Designing a nanobody against 6-phosphogluconate dehydrogenase

Target, 6-phosphogluconate dehydrogenase (decarboxylating), possibly a single domain: MLSLPSHLCTVVNQDGAAVLDVSRNQISTLNSTGGFVWERLQQGQTVEEIIRGLANESNTDLAIVERGVQAFLEQLKSERLLSI

Starting nanobody, numbered sequentially rather than by an antibody scheme: QVQLVESGGGSVQAGGSLRLSCAASGQTLILAVVGWFRQAPGKEREGVAALSLAIIRPYYADSVKGRFTVSLDNAKNTVYLQMNSLKPEDTALYYCAATFRYPRDPLDPSNYDYWGQGTQVTVSA

A model of the two together, with the target as the first chain:
């Protein structure tokens, strides 16, 4: 189960997102694709819903989008922005 | 599925600067990491710098830290390598590469799926 740490502060705009981890005083910058995924994780969407939404938004093959979203989730875990 | 085209190479005297560009096309929306690699004659290809794209984060080989900067122009789908304080040992054929996966070592060329054809950088003493 994916979960977002409660100590994060996020600003999202059309160019991406900035995520502040107040517990570590660390800022992570996300590009527009990263911001899209991050915002929907915060809204509680499932990974499957996010993949389908991004594929539709980008008019990109679903399998390619799935691979990219999974890679991003792994990066989020390594940066301590996502638990599991 | 992805094409990468490097540009910006050339000849420069030691201490000079060059900016390399890696323009990406095709199914680029979900690329995870773009890396810069170089190969001098008789040597193995080595990682120079990399940039993760979803969480924007640079990585540098020790030999270039403080001299080289990698950055993204998202509007142009282009990753740049700014090379300052160039040394003769920086002379090499420079490649950009990309992958859809988050590699454990962003500077390891075996982790990359797509490669450009390279651009020559020559630094004279």
């Amino acid at each position: 189960m994916l979960s977002l740490p409660s100590h994060l502060c996020t600003v999202v705009n059309q160019d991406g997102a900035a995520v502040l981890d107040v517990s570590r005083n660390q800022i992570s910058t996300l590009n527009s694709t990263g911001g899209f995924v991050w915002e929907r994780l915060q809204q509680g969407q499932t990974v499957e819903e996010i993949i389908r939404g991004l594929a539709n938004e980008s008019n990109t093959d679903l399998a390619i989008v799935e691979r990219g979203v999974q890679a991003f989730l792994e990066q989020l875990k390594s940066e301590r922005l996502l638990s599991i | 599925q992805v094409q990468l085209v490097e540009s910006g190479g050339g000849s420069v005297q030691a201490g000079g600067s060059l900016r390399l560009s890696c323009a990406a096309s095709g199914q680029t929306l979900i690329l995870a990491v773009v890396g810069w690699f170089r190969q001098a004659p008789g040597k193995e290809r080595e990682g120079v710098a990399a940039l993760s794209l979803a969480i924007i984060r640079p990585y540098y080989a020790d030999s270039v830290k403080g001299r080289f900067t990698v950055s993204l122009d998202n509007a142009k789908n282009t990753v740049y390598l700014q090379m300052n304080s160039l040394k003769p040992e920086d002379t090499a054929l420079y490649y950009c590469a990309a992958t859809f996966r988050y590699p454990r070592d962003p500077l390891d060329p075996s982790n990359y799926d797509y490669w450009g054809q390279g651009t020559q950088v020559t630094v004279s003493a």

All structures and changes in binding are computed predictions, and none is confirmed by measurement.

1. Could replacing the binder's Phe100 with Ile, in CDR3, strengthen binding? Result: No, predicted binding stays level, and the starting design remains the incumbent. Phe100 lies against the target's helical Ile64 and Arg67, whereas the smaller Ile only grazes Arg67. The ring's contacts therefore seem to contribute little.

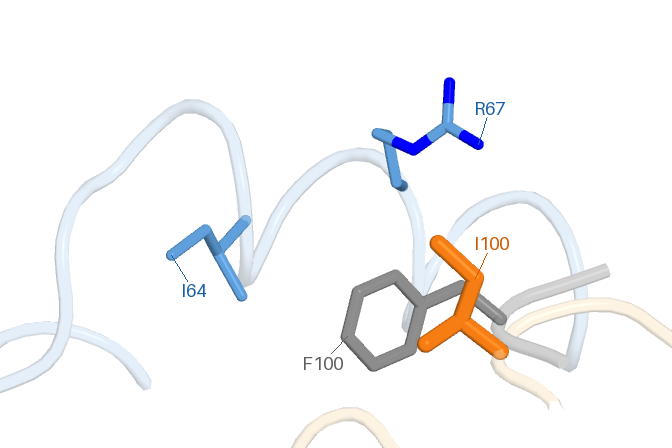
Phe100 to Ile, with the old side chain gray, the new one orange and the target's Ile64 and Arg67 blue. Only one of the repeated predictions is pictured each time, with dashes for its possible hydrogen bonds; the description keeps to bonds found in a majority of the models.

2. Does the variant with Ile55 to Tyr and Arg57 to Leu in CDR2, plus Tyr102 to Glu in CDR3, improve binding? Result: No, a predicted regression. In the incumbent, Ile55 nestles among the target's Leu30, Phe72, Gln75 and Leu76, Arg57 forms a salt bridge with Glu79, and Tyr102 rests on Gln75. The variant cannot be placed reliably. Leu cannot make that salt bridge, but any of the replacements could be responsible.

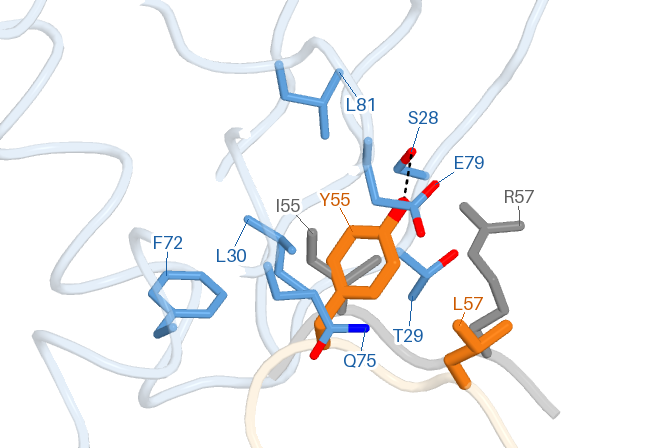
Ile55 to Tyr and Arg57 to Leu, with target residues including Leu30, Phe72, Gln75 and Glu79.

3. How would you rate Ile30 to Leu in CDR1, together with Arg57 to Lys? Result: Beneficial, by prediction, and this becomes the incumbent. Ile30 touches the target's Ile64, Val65 and Gly68. Leu gives up Ile64 but adds Thr33, Leu54 and Val69, while the binder's Lys57 preserves the bridge to Glu79. Broader hydrophobic packing may explain the gain, though neither replacement is tested alone.

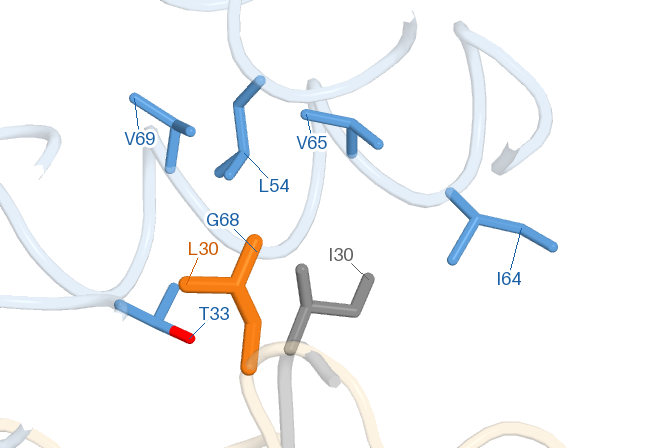
Ile30 to Leu, with the target's Thr33, Leu54, Ile64, Val65, Gly68 and Val69.

4. Would you keep or drop the variant with Ser52 to Phe in CDR2 and Tyr102 to Thr? Result: Keep it as the new incumbent; predicted binding improves. Phe52 presses against the target's Gln75, which Ser hardly reaches. Thr102 trades Tyr's contacts with Ala71 and Gln75 for hydrogen bonds to Glu74 and the Ala71 backbone. The binder also shifts, settling its Leu31 onto the target's Thr33, Gly68 and Val69 as its Leu29 leaves Ser58 and Thr60. The credit cannot be divided among these changes.

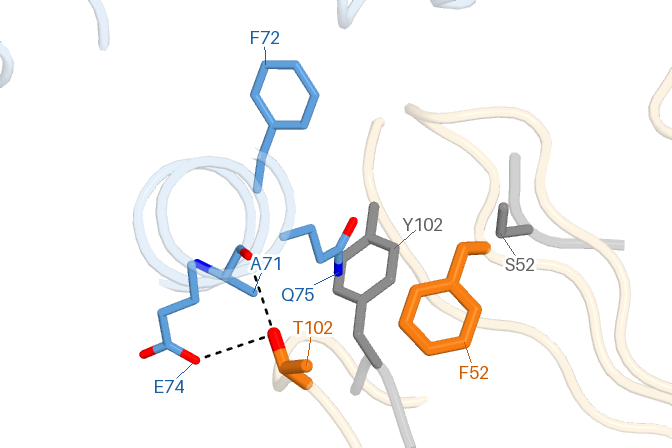
Tyr102 to Thr and Ser52 to Phe, with the target's Ala71, Phe72, Glu74 and Gln75.

5. Could Arg101 to Ser and Thr102 to Ala, both in CDR3, boost affinity? Result: No, they likely reduce binding, so the incumbent stands. Position 101 only skims the target with either side chain. Ala102 has no hydroxyl and loses both hydrogen bonds, to the target's Ala71 and Glu74. That is the more plausible cost, and a new salt bridge from the binder's Asp113 to the target's Arg67 does not rescue the variant.

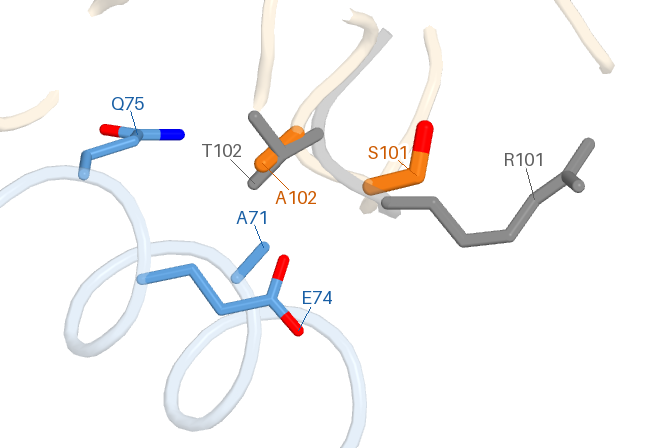
Thr102 to Ala and Arg101 to Ser, with the target's Ala71, Glu74 and Gln75.

6. Is the variant with Ile55 to Val and Thr102 to Tyr an improvement? Result: No, a large predicted regression, and it is discarded. Val, one carbon shorter, keeps the target's Leu30, Phe72 and Gln75 but no longer reaches Glu79. Tyr102 lies along Ala71, Glu74 and Gln75 without Thr's hydrogen bonds. Looser filling at 55 may matter, although the two effects are not separated.

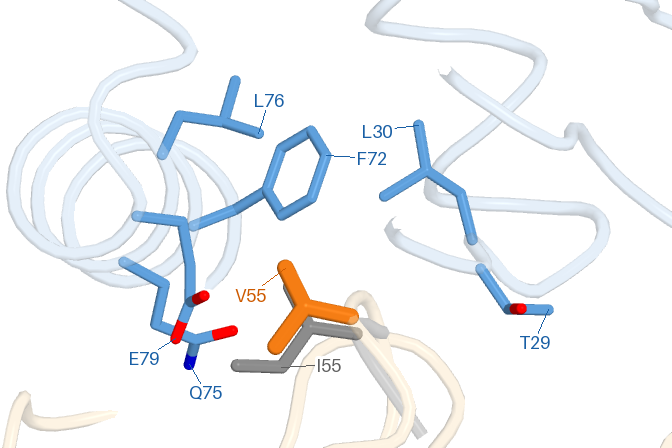
Ile55 to Val, with target residues including Leu30, Phe72, Gln75 and Glu79.

7. How do you rate Ala54 to Phe in CDR2, combined with Thr102 to Tyr and Asp105 to Asn in CDR3? Result: Harmful, most likely, leaving the incumbent in place. Phe54 retains Ala's contact with the target's Phe72 and backbone hydrogen bond with Asn31, and adds Thr33, Gly34 and Gly68. Tyr102 again exchanges hydrogen bonds for packing, and position 105 has no stable contact either way. The binder's Leu30, Leu31 and Ile56 each lose a partner while other contacts form, so no single cause stands out.

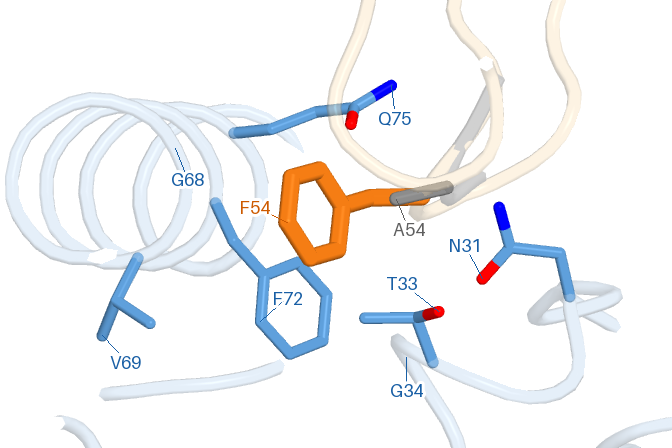
Ala54 to Phe, with target residues including Asn31, Thr33, Gly34, Gly68 and Phe72.

8. Would you keep the variant with Gln27 to Tyr in CDR1, plus Phe100 to Tyr and Tyr114 to Met in CDR3? Result: Drop it; predicted binding suffers badly. In the incumbent, Gln27 hydrogen-bonds to the backbone of the target's Asp61, Phe100 meets Ile64 and Arg67, and Tyr114 brushes Arg67. With no dependable model of the new complex, the loss cannot be traced to one position.

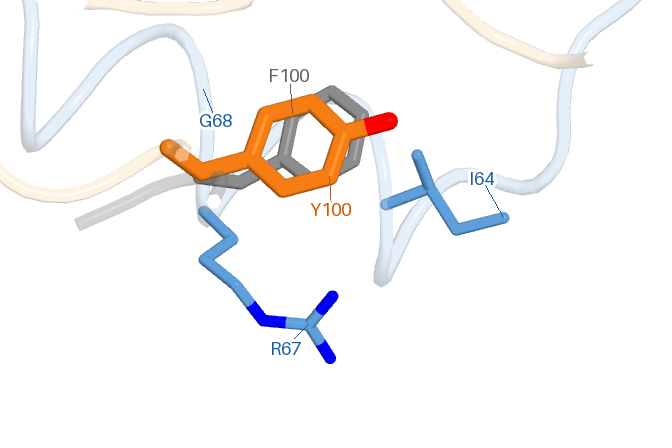
Phe100 to Tyr, with the target's Ile64, Arg67 and Gly68.

9. Could the binder's Leu30 to Arg, Phe52 to Met and Phe100 to Trp tighten binding? Result: No, they are predicted to weaken it sharply and are not retained. The incumbent's Leu30 sits against the target's Thr33, Ser58 and Thr60, its Phe52 against Gln75, and its Phe100 against Ile64 and Arg67. The variant finds no convincing placement. Burying a charge at 30 could be costly, as could the lost ring at 52 or the bulk at 100.

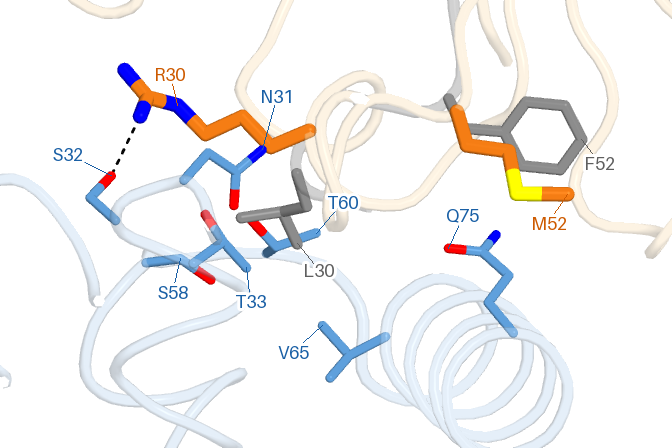
Leu30 to Arg and Phe52 to Met, with target residues including Thr33, Ser58, Thr60 and Gln75.

10. Does the variant with Gln27 to Asn and Arg101 to Gly represent an improvement? Result: No; predicted binding is neither better nor worse, so the incumbent stays. The shorter Asn loses the hydrogen bond to the target's Asp61, and Gly101, like Arg, makes only glancing contact. Neither original side chain appears essential, though new contacts, such as the binder's Thr28 with the target's Thr60, may compensate.

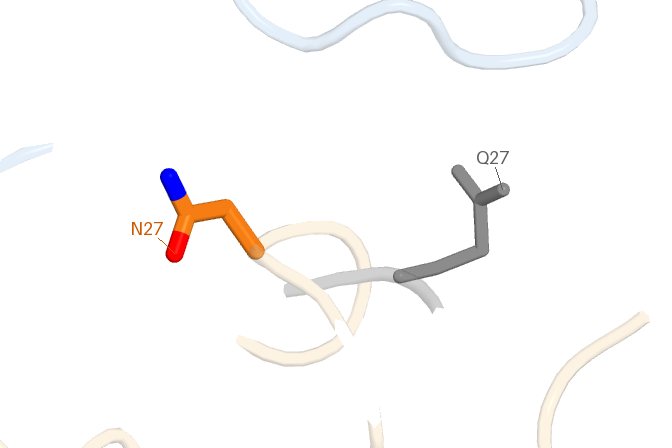
Gln27 to Asn, with the old binder laid onto the new pose and no target residue near enough to draw.

11. What rating would you give the binder's Leu30 to Tyr and Leu31 to Phe in CDR1, with Ile55 to Leu? Result: Very harmful, by prediction, and the incumbent holds. Tyr30 loses the target's Thr60 but gains a backbone hydrogen bond to Asn31. Phe31 keeps Leu's partners and adds the target's Val37 and Leu54, while Leu55 loses Phe72. The extra CDR1 contacts are not enough, perhaps because two adjacent rings crowd the interface or because Leu fits less snugly at 55.

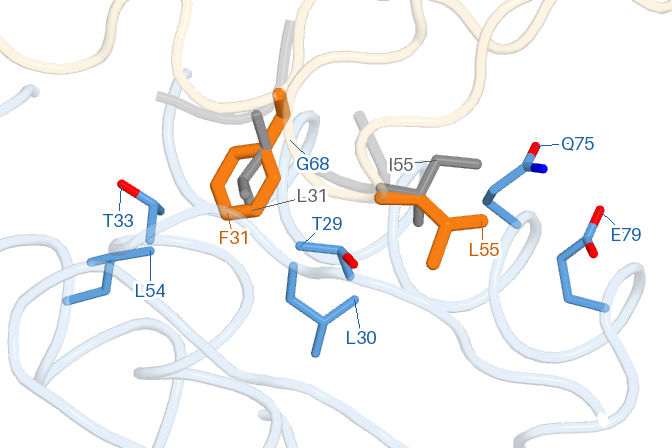
Leu31 to Phe and Ile55 to Leu, with target residues including Leu30, Thr33, Leu54, Gly68 and Gln75.

12. Would you keep or drop Ile55 to Phe on its own? Result: Drop it; binding is expected to suffer. The ring reaches the target's Ser28, Leu76 and Leu81 but leaves Phe72. The binder's Ile56 also loses its packing against the target's Thr29 and Leu30, and Thr102 loses its bond to Ala71. Phe seems too bulky to sit between the target's strand and helix without disturbing its neighbors.

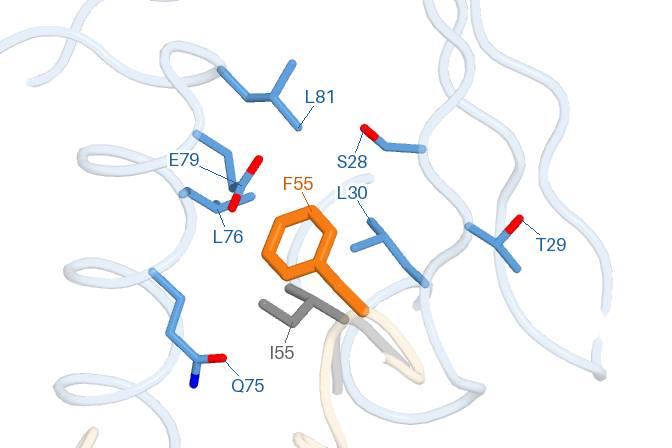
Ile55 to Phe, with target residues including Ser28, Leu30, Leu76, Glu79 and Leu81.

13. Could Thr28 to Asp in CDR1, Leu53 to Asp in CDR2 and Tyr114 to Trp raise affinity? Result: No, they likely lower it greatly, and the variant is set aside. The incumbent's Thr28 and Tyr114 only brush the target's Thr60 and Arg67, respectively, while Leu53 makes a backbone hydrogen bond to Asn31. No trustworthy binding arrangement emerges. A charge at 53 might unsettle that part of CDR2, but this is conjecture.

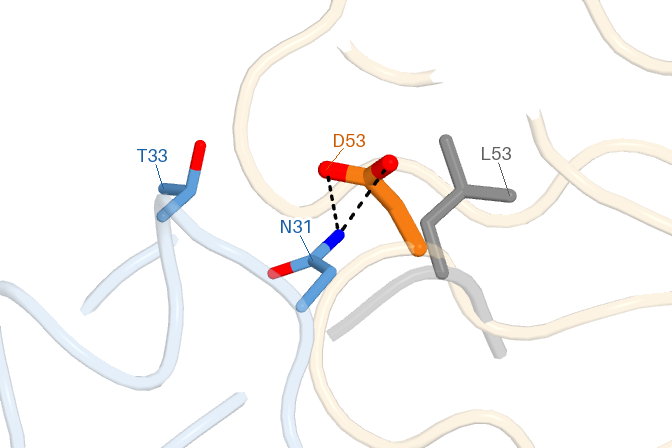
Leu53 to Asp, with the target's Asn31 and Thr33.

14. Is the variant with Val33 to His in CDR1 and Ile56 to Leu in CDR2 a better binder? Result: No, a severe predicted regression, so the incumbent remains. Val33 scarcely meets the target's Gln75, while Ile56 runs along the target's Thr29, Leu30 and Asn31. The new complex is too uncertain to read. Val and Ile are both beta-branched and favor extended backbones, so either replacement might alter the binder's local shape.

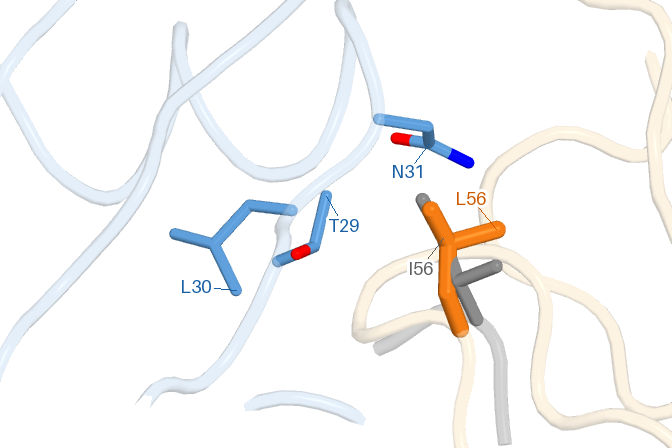
Ile56 to Leu, with the target's Thr29, Leu30 and Asn31.

15. How would you rate Leu29 to Ser in CDR1, with Ala54 to Phe and Thr102 to Tyr? Result: Beneficial, most likely, making this the incumbent. Leu29 has no lasting contact, whereas Ser29 makes a backbone hydrogen bond to the target's Thr33. Phe54 extends beyond Phe72 to Thr33, Gly68 and Ala71, as the binder's Leu31 withdraws from Thr33 and Gly68. Tyr102 lines the target's helix and now hydrogen-bonds to Ser78. Variant 7 has the same two rings yet fares worse in prediction, suggesting that Ser29 helps, that Asn105 hurts, or both.

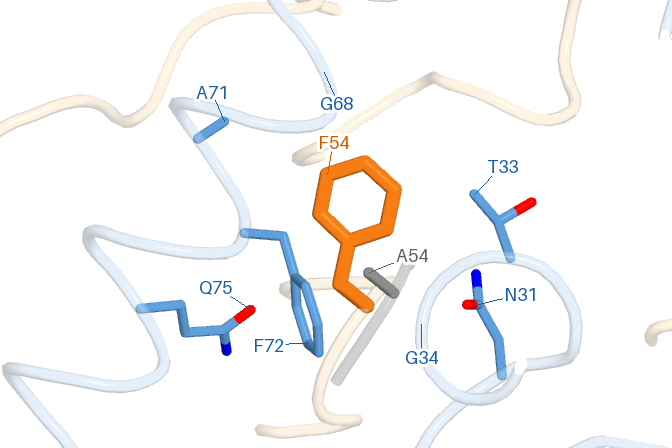
Ala54 to Phe, with target residues including Asn31, Thr33, Gly68, Ala71 and Phe72.

16. Would you keep or drop Phe100 to Arg? Result: Keep it; predicted binding improves, and it takes over as incumbent. Phe100 by now touches only the target's Ile64, while Arg lies against both Ile64 and Arg67. The gain belongs to this lone replacement, but the contacts do not fully explain it, since two positive charges come together. Arg's long, flexible chain may pack well while leaving its tip in water.

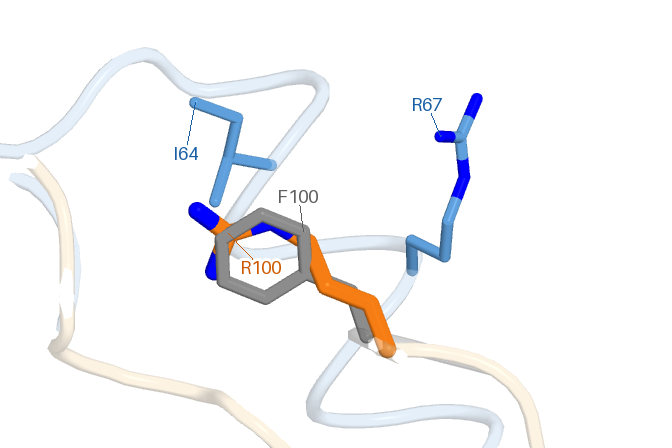
Phe100 to Arg, with the target's Ile64 and Arg67.

17. Could the binder's Phe54 to Leu, Ile55 to Leu and Tyr102 to Lys boost affinity? Result: No, they likely reduce it, and the incumbent is unchanged. At 54, Leu trades the target's Gly68 for Gly34. Leu55 keeps all of Ile's partners and adds Leu81. Lys102 loses Ala71 and the hydrogen bond to Ser78. Removing the two rings may cost close packing on the helix, though a share for Leu55 cannot be excluded.

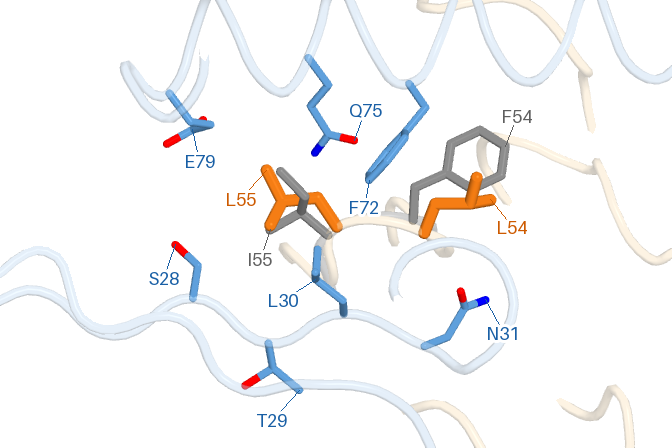
Ile55 to Leu and Phe54 to Leu, with target residues including Leu30, Asn31, Phe72, Gln75 and Glu79.

The best design overall is variant 16, which carries Ser29, Leu30, Phe52, Phe54, Lys57, Arg100 and Tyr102. It is predicted to bind far better than the start, with a confidently modelled interface.

Final sequence: QVQLVESGGGSVQAGGSLRLSCAASGQTSLLAVVGWFRQAPGKEREGVAALFLFIIKPYYADSVKGRFTVSLDNAKNTVYLQMNSLKPEDTALYYCAATRRYPRDPLDPSNYDYWGQGTQVTVSA

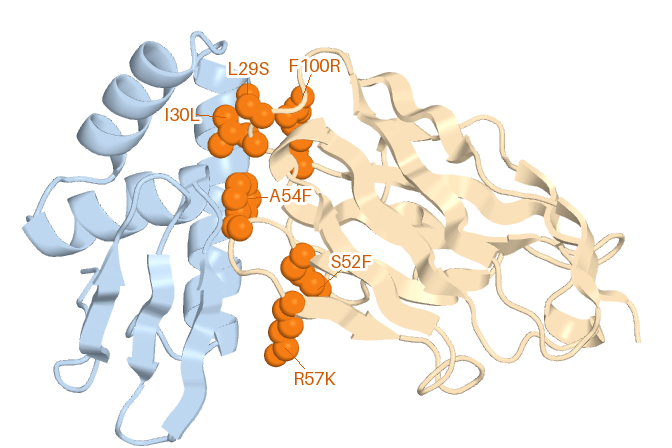
The final complex, with the target pale blue, the binder pale orange and side chains that differ from the start as orange spheres.

The predictions favor a binder whose CDR2 carries the interface, with backbone hydrogen bonds from positions 53 and 54 to the target's Asn31 and from 56 to Thr29. Position 55 suits Ile, lodged against the target's Leu30, Phe72 and Leu76. Every variant replacing it fares worse, although only Phe is tested alone. Around it, the models favor Phe52 on the target's Gln75, Phe54 across Thr33, Gly68 and Phe72 (in the company of Ser29), and a positive charge at 57 facing Glu79.

In CDR1, they favor an aliphatic Leu30 against the target's Ile64 and Val65. In CDR3, they favor Arg100 beside Ile64 and Arg67, and a hydroxyl-bearing residue at 102 that can hydrogen-bond to the helix, Thr or Tyr depending on context. Binder positions 27 and 101 appear more forgiving.

The clearest thing to avoid is a bulky ring at 55. Charges at 30 or 53, paired rings at 30 and 31, and larger rings at 100 also accompany predicted losses, but only in combinations, so they are weaker warnings.